The site on this target, the XRE-family helix-turn-helix domain of a Bacillaceae DNA-binding transcriptional regulator, is mostly polar. Arginines and lysines lie near glutamates, so a binder must accommodate both kinds of charge while finding a few nonpolar surfaces to rest against.

Target sequence: MLRKPISKAVGERLRTIRKMKVLSQEELAHAAGLHPTYIGQLERGEKNPTIDTIDKVTSSLGISLSELFRLTENLKEDQSETILQLRSQINQLSEEDRKTIIKIIDVMVEWKEKTNNQAKERS

The starting design is a 64-residue minibinder: SREEYFNRFRRRFNRFFRRRFGDRRDDISDEFQREYGFDGESELSTEEYYRQKYRYIREKYLNQ

Backbone model:
């Protein structure tokens, strides 16, 4: 019924990123100048941190505030595994390569539409 | 010095905790933090946190 609180969603994302960086809660706390219990509470969604506090944590993780929130918004959406994999692969490409991929997708969609229309005409 | 001793203890504890509990580390830390009811904004020092956590793990997971 109600959406997941943003503090819970952000906390879960922070925990995921910390684990990807192979850091313990205590190690992250030390780097951010925070208490280890605070990091745990933050990750569990039990705190409503200030922007300055989030900045300390994301800086210690080597990510930006905008990157954190972009990732958190993706958790709010119902997304298939295929879409998530595609996003990850495209994000690693240059802007020029991304444009090329869009052109390829356009051609595939156009071809599929032509095939569907031809099937309907014959049936 | 006491700071050097604590830093050596902290590093040894973190290594041991990582090796012994692996993927269970976050669940155990969450459990400990909830059981002791500490607010991360409290006056509890980081040194006391590690002492309490070590004691907790020893008694619950390493006792006997």
């Amino acid at each position: 019924m109600l959406r997941k609180p943003i503090s819970k969603a952000v906390g879960e994302r922070l925990r995921t990123i910390r684990k990807m960086k192979v850091l313990s809660q205590e190690e992250l706390a030390h780097a951010a100048g925070l208490h280890p219990t605070y990091i745990g509470q933050l990750e569990r969604g039990e705190k409503n941190p200030t922007i300055d506090t989030i900045d300390k944590v994301t800086s210690s993780l080597g990510i930006s505030l905008s990157e954190l929130f972009r990732l958190t918004e993706n958790l709010k959406e119902d997304q298939s595994e295929t879409i998530l994999q595609l996003r990850s692969q495209i994000n690693q490409l240059s802007e020029e390569d991304r444009k090329t991929i869009i052109k390829i997708i356009d051609v595939m969609v156009e071809w599929k539409e032509k095939t569907n229309n031809q099937a309907k005409e014959r049936s | 010095s006491r700071e050097e001793y604590f830093n050596r203890f902290r590093r040894r504890f973190n290594r041991f905790f990582r090796r012994r509990f692996g993927d269970r580390r976050d669940d155990i830390s969450d459990e400990f933090q909830r059981e002791y009811g500490f607010d991360g904004e409290s006056e509890l020092s980081t040194e006391e946190y590690y002492r309490q956590k070590y004691r907790y793990i020893r008694e619950k997971y390493l006792n006997q």

The structures and the effect of each mutation are a model's predictions, not measurements.

## Round 1: Tyr49 to Leu

Mutating Tyr49 to Leu in the binder's third helix is predicted to be damaging. The tyrosine hydrogen-bonds to target Glu26 and lies against Glu26, His35 and Pro36. Leucine lacks both ring and hydroxyl, which may explain the loss, but this variant cannot be placed reliably, so its contacts are unknown.

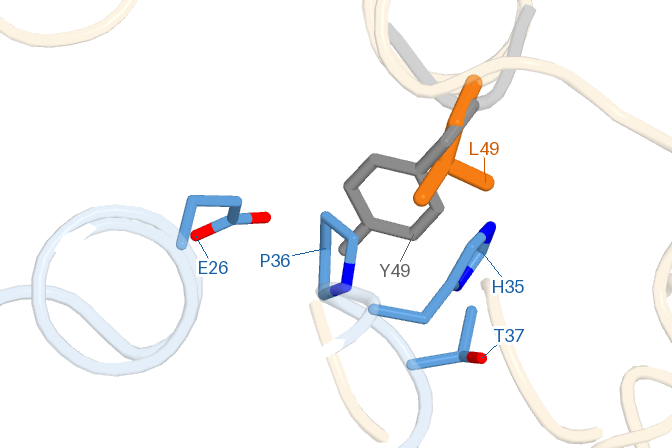
Tyr49 (gray) to Leu (orange), with target Glu26, His35, Pro36 and Thr37 in blue. Throughout, dashed lines are the polar contacts of just the one model drawn; the text follows the consensus of the predictions, so the two can differ.

## Round 2: Asp39 to Asn

Asp39 to Asn, in the binder's loop, is predicted to be tolerated, and the start remains the running best. A salt bridge to target Lys47 gives way to a faint contact with Gln41, suggesting that the bridge is dispensable.

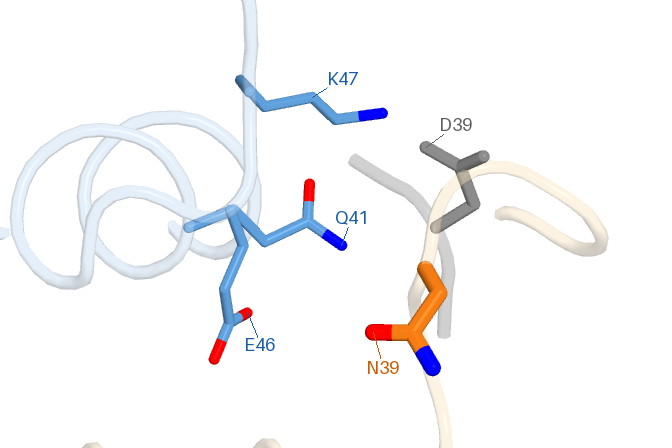
Asp39 to Asn, with target Gln41, Glu46 and Lys47.

## Round 3: Arg10 to Lys

Arg10 to Lys, in the first helix, ranks about level and is not kept. Either side chain only grazes target His30. Some contacts elsewhere disappear at no evident cost, including the salt bridge from binder Arg18 to target Glu27.

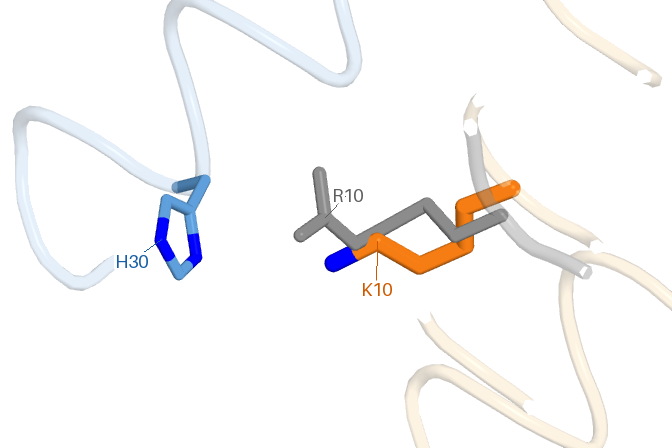
Arg10 to Lys, with target His30.

## Round 4: Arg25 to Gln

Arg25 to Gln, in the second helix, comes out ahead in the prediction and is carried forward. The arginine has no stable partner, whereas glutamine brushes target Ser24, and binder Asp30 gains a hydrogen bond to target Gln25. Removing a positive charge may help this helix settle beside the target's basic residues.

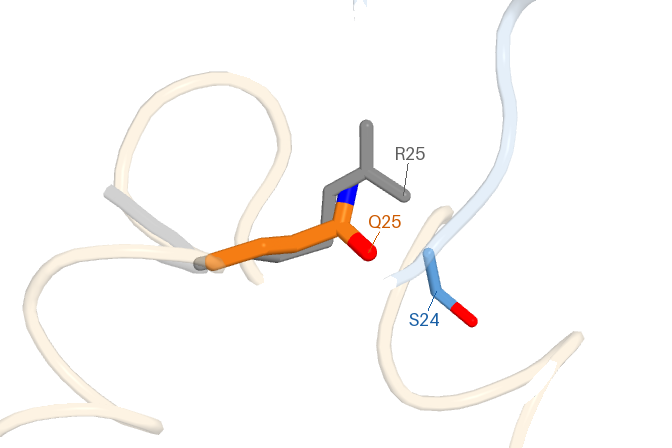
Arg25 to Gln, with target Ser24.

## Round 5: Glu41 to Lys

The loop mutation Glu41 to Lys leaves the ranking essentially unchanged and is set aside. Glutamate rests against target Tyr38 and pairs with Lys47; lysine makes no lasting contact, and binder Asp39 also loses its bridge to target Lys47. Binder Tyr49 gains contact with target Thr37, which may compensate.

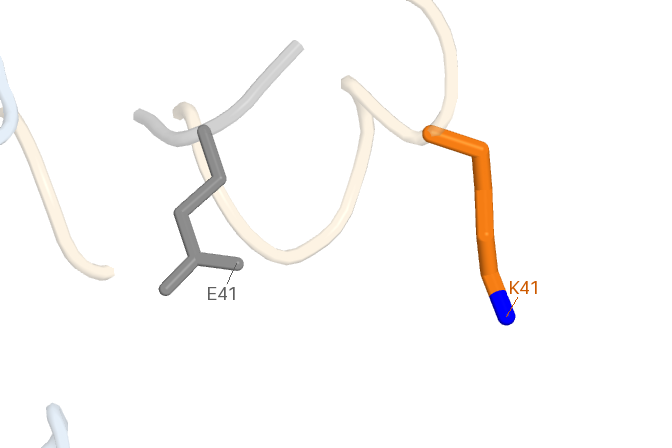
Glu41 to Lys, with the old binder overlaid on the new pose and no target residue near enough to draw.

## Round 6: Asn14 to Tyr

Asn14 to Tyr, in the first helix, ranks lower and is dropped. Asparagine sits against target Glu27, while tyrosine meets Ser24 and Glu26 instead. Binder Asp30 loses its hydrogen bond to target Gln25, and binder Glu41 leaves target Tyr38, so the bulky ring may shift the binder's seating.

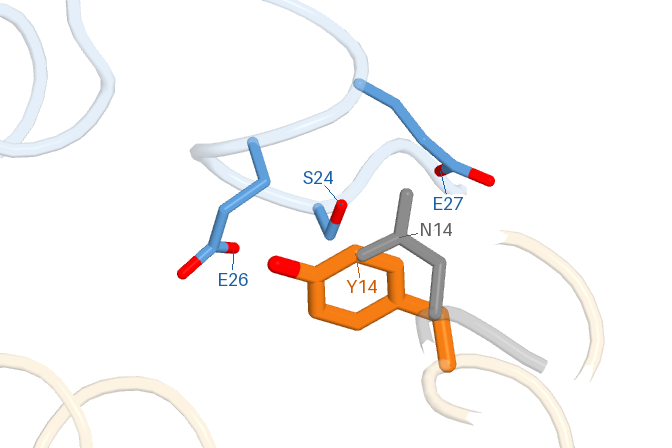
Asn14 to Tyr, with target Ser24, Glu26 and Glu27.

## Round 7: Tyr50 to Lys

With Tyr50 to Lys in the third helix, the design is less likely to bind, by the model, and tyrosine stays. Both residues lie against target Glu26, but lysine forms no salt bridge with it, and contacts with target His30, Gln25 and Lys47 are lost elsewhere. A broad ring seems to serve better here than a flexible, charged chain.

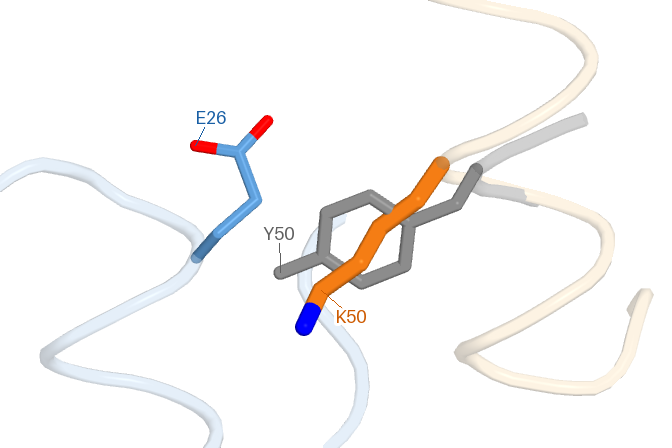
Tyr50 to Lys, with target Glu26.

## Round 8: Asp39 to Glu

Asp39 to Glu is neutral in the prediction, leaving the running best in place. The longer side chain keeps the charge but loses the bridge to target Lys47, as does binder Glu41. As in round 2, pairing with that lysine appears to matter little.

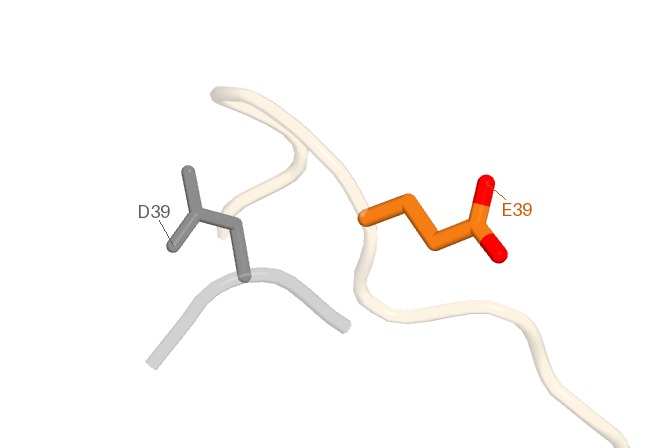
Asp39 to Glu, with the old binder overlaid on the new pose and no target residue within drawing range.

## Round 9: Asn14 to Lys

Asn14 to Lys is a predicted loss and is discarded. Lysine keeps the contact with target Glu27 and adds a salt bridge, yet hydrogen bonds from binder Asp30 and Tyr49 disappear, along with binder Arg10's contact with target His30. Both replacements tried here are larger than asparagine, so size may outweigh charge pairing.

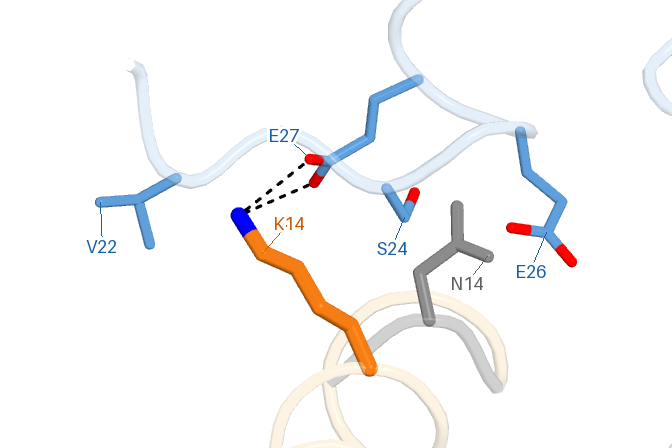
Asn14 to Lys, with target Val22, Ser24, Glu26 and Glu27.

## Round 10: Phe38 to Val

Phe38 to Val, in the loop, is predicted to be advantageous and joins Gln25 in the running best. Phenylalanine leans on target Thr37, whereas valine only skims target Thr37 and Gln41, and binder Asp30 loses its hydrogen bond to target Gln25. These contacts do not explain the gain.

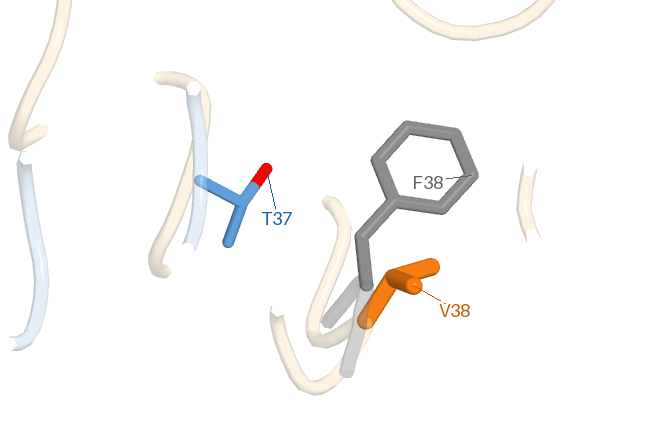
Phe38 to Val, with target Thr37.

## Round 11: Glu41 to Asp

Glu41 to Asp comes out far behind in the prediction and is not kept. The shorter acid gives up target Tyr38 and Lys47 for a marginal contact with His35. Binder Asp26 also loses its salt bridge to target Lys19, though other contacts form. Since lysine shed the same local partners harmlessly, the cost may lie in a wider rearrangement.

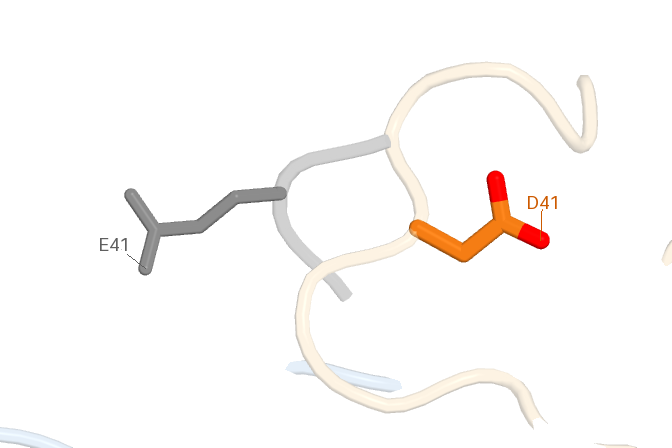
Glu41 to Asp, with the old binder overlaid on the new pose and no target residue close enough to show.

## Round 12: Tyr49 to Leu

Tyr49 to Leu, now in a binder carrying Gln25 and Val38, ranks far lower and is rejected. Leucine still meets target His35 and Pro36 but loses both the packing and the hydrogen bond with Glu26. Binder Gln33 also loses its bond to target Gln25. Tyrosine's value probably lies in spanning the polar and nonpolar parts of this patch.

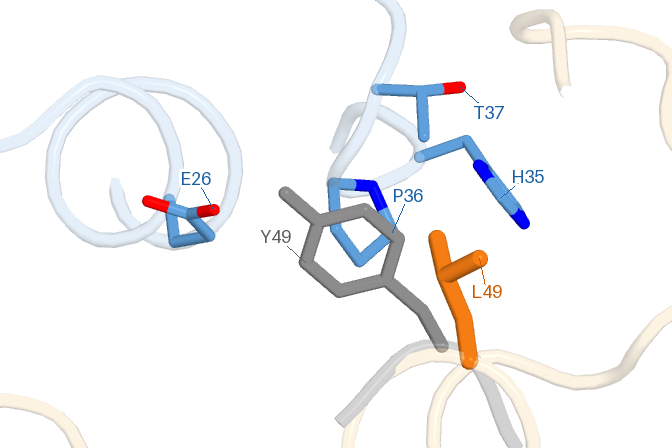
Tyr49 to Leu, with target Glu26, His35, Pro36 and Thr37.

## Round 13: Glu41 to Trp

Glu41 to Trp is predicted to be damaging, so glutamate stays. Tryptophan abandons target Tyr38 and Lys47 and scarcely reaches His35. Binder Asp39 loses its salt bridge, and binder Gly40 its backbone hydrogen bond to target Gln41, suggesting that the large ring displaces the loop.

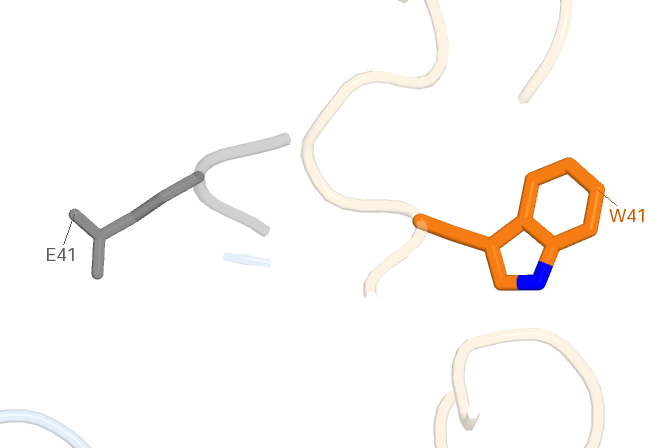
Glu41 to Trp, with the old binder overlaid on the new pose and no target residue near enough to draw.

## Round 14: Lys53 to Leu

Lys53 to Leu, in the third helix, brings a large predicted gain and is carried forward. A salt bridge with target Glu26 becomes packing against the same residue. Binder Arg10 gains a hydrogen bond to target His30, binder Arg18 gains one to the backbone of target Val22, and binder Asn14 meets target Glu27, while some contacts with target Arg15 and Lys47 lapse. An exposed salt bridge competes with water, so leucine may offer more by covering the glutamate's carbon chain and letting the first helix settle.

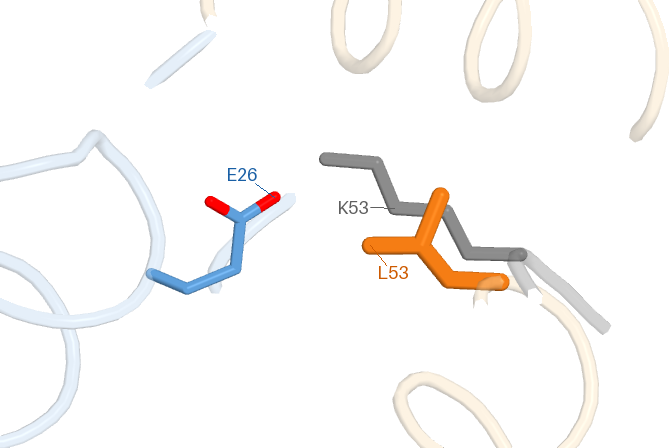
Lys53 to Leu, with target Glu26.

## Round 15: Ser29 to Ala

Ser29 to Ala, in the second helix, makes the design far less likely to bind, by the model, and is dropped. Serine hydrogen-bonds to target Glu26, while alanine only grazes target Gln25 and Glu26. With no other contact changing, the missing hydroxyl is the likely cause.

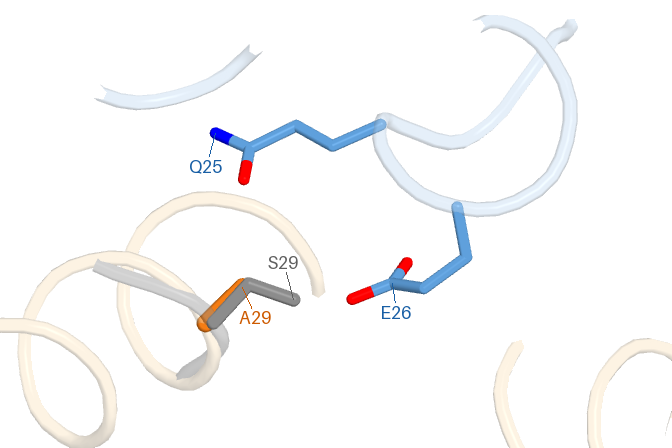
Ser29 to Ala, with target Gln25 and Glu26.

## Round 16: Glu41 to Asp

Glu41 to Asp, this time alongside binder Leu53, is predicted to be tolerated but is not adopted. Glutamate now only brushes target Tyr38, Gln41 and Lys47. Aspartate rests on target Tyr38 and bridges to Lys47, and binder Asp39 regains its own bridge, without benefit. The contrast with round 11 suggests that this position depends on the surrounding sequence.

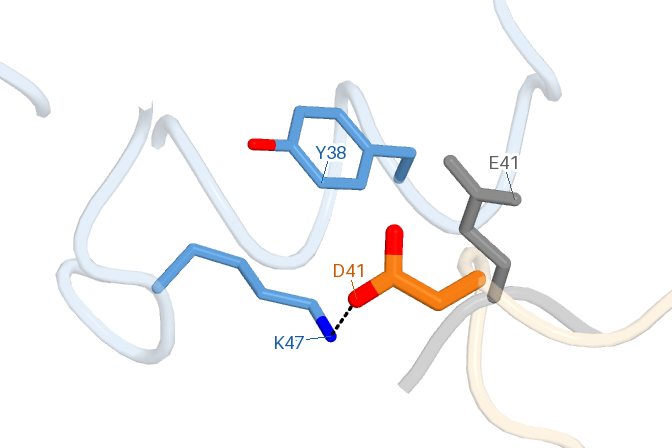
Glu41 to Asp, with target Tyr38 and Lys47.

## The resulting design

The best design combines Arg25 to Gln, Phe38 to Val and Lys53 to Leu. It ranks far higher than the start, and its interface is predicted with confidence.

Final sequence: SREEYFNRFRRRFNRFFRRRFGDRQDDISDEFQREYGVDGESELSTEEYYRQLYRYIREKYLNQ

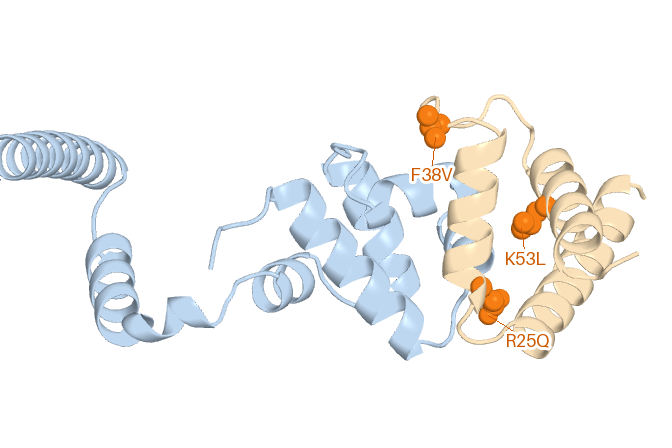
The final complex, with the target pale blue, the binder pale orange and the side chains that differ from the start as orange spheres.

## What this target wants

The predictions favor surrounding target Glu26 with uncharged side chains: hydroxyls from binder Ser29 and Tyr49, a ring at position 50 and leucine at 53. In the final model, binder Asp26 pairs with target Arg18 and Lys19, binder Asp30 pairs with target Arg15 and Arg44, and binder Gln33 hydrogen-bonds to target Gln25 and Arg44, although no round tests these three positions.

Elsewhere on the binder, the predictions prefer glutamine to arginine at 25, valine to phenylalanine at 38, and asparagine to tyrosine or lysine at 14. They disfavor alanine at 29, leucine at 49, lysine at 50 and tryptophan at 41, where aspartate is also risky in some backgrounds. Salt bridges to target Lys47 appear optional, and an added charge pair is not by itself a sign of stronger predicted binding.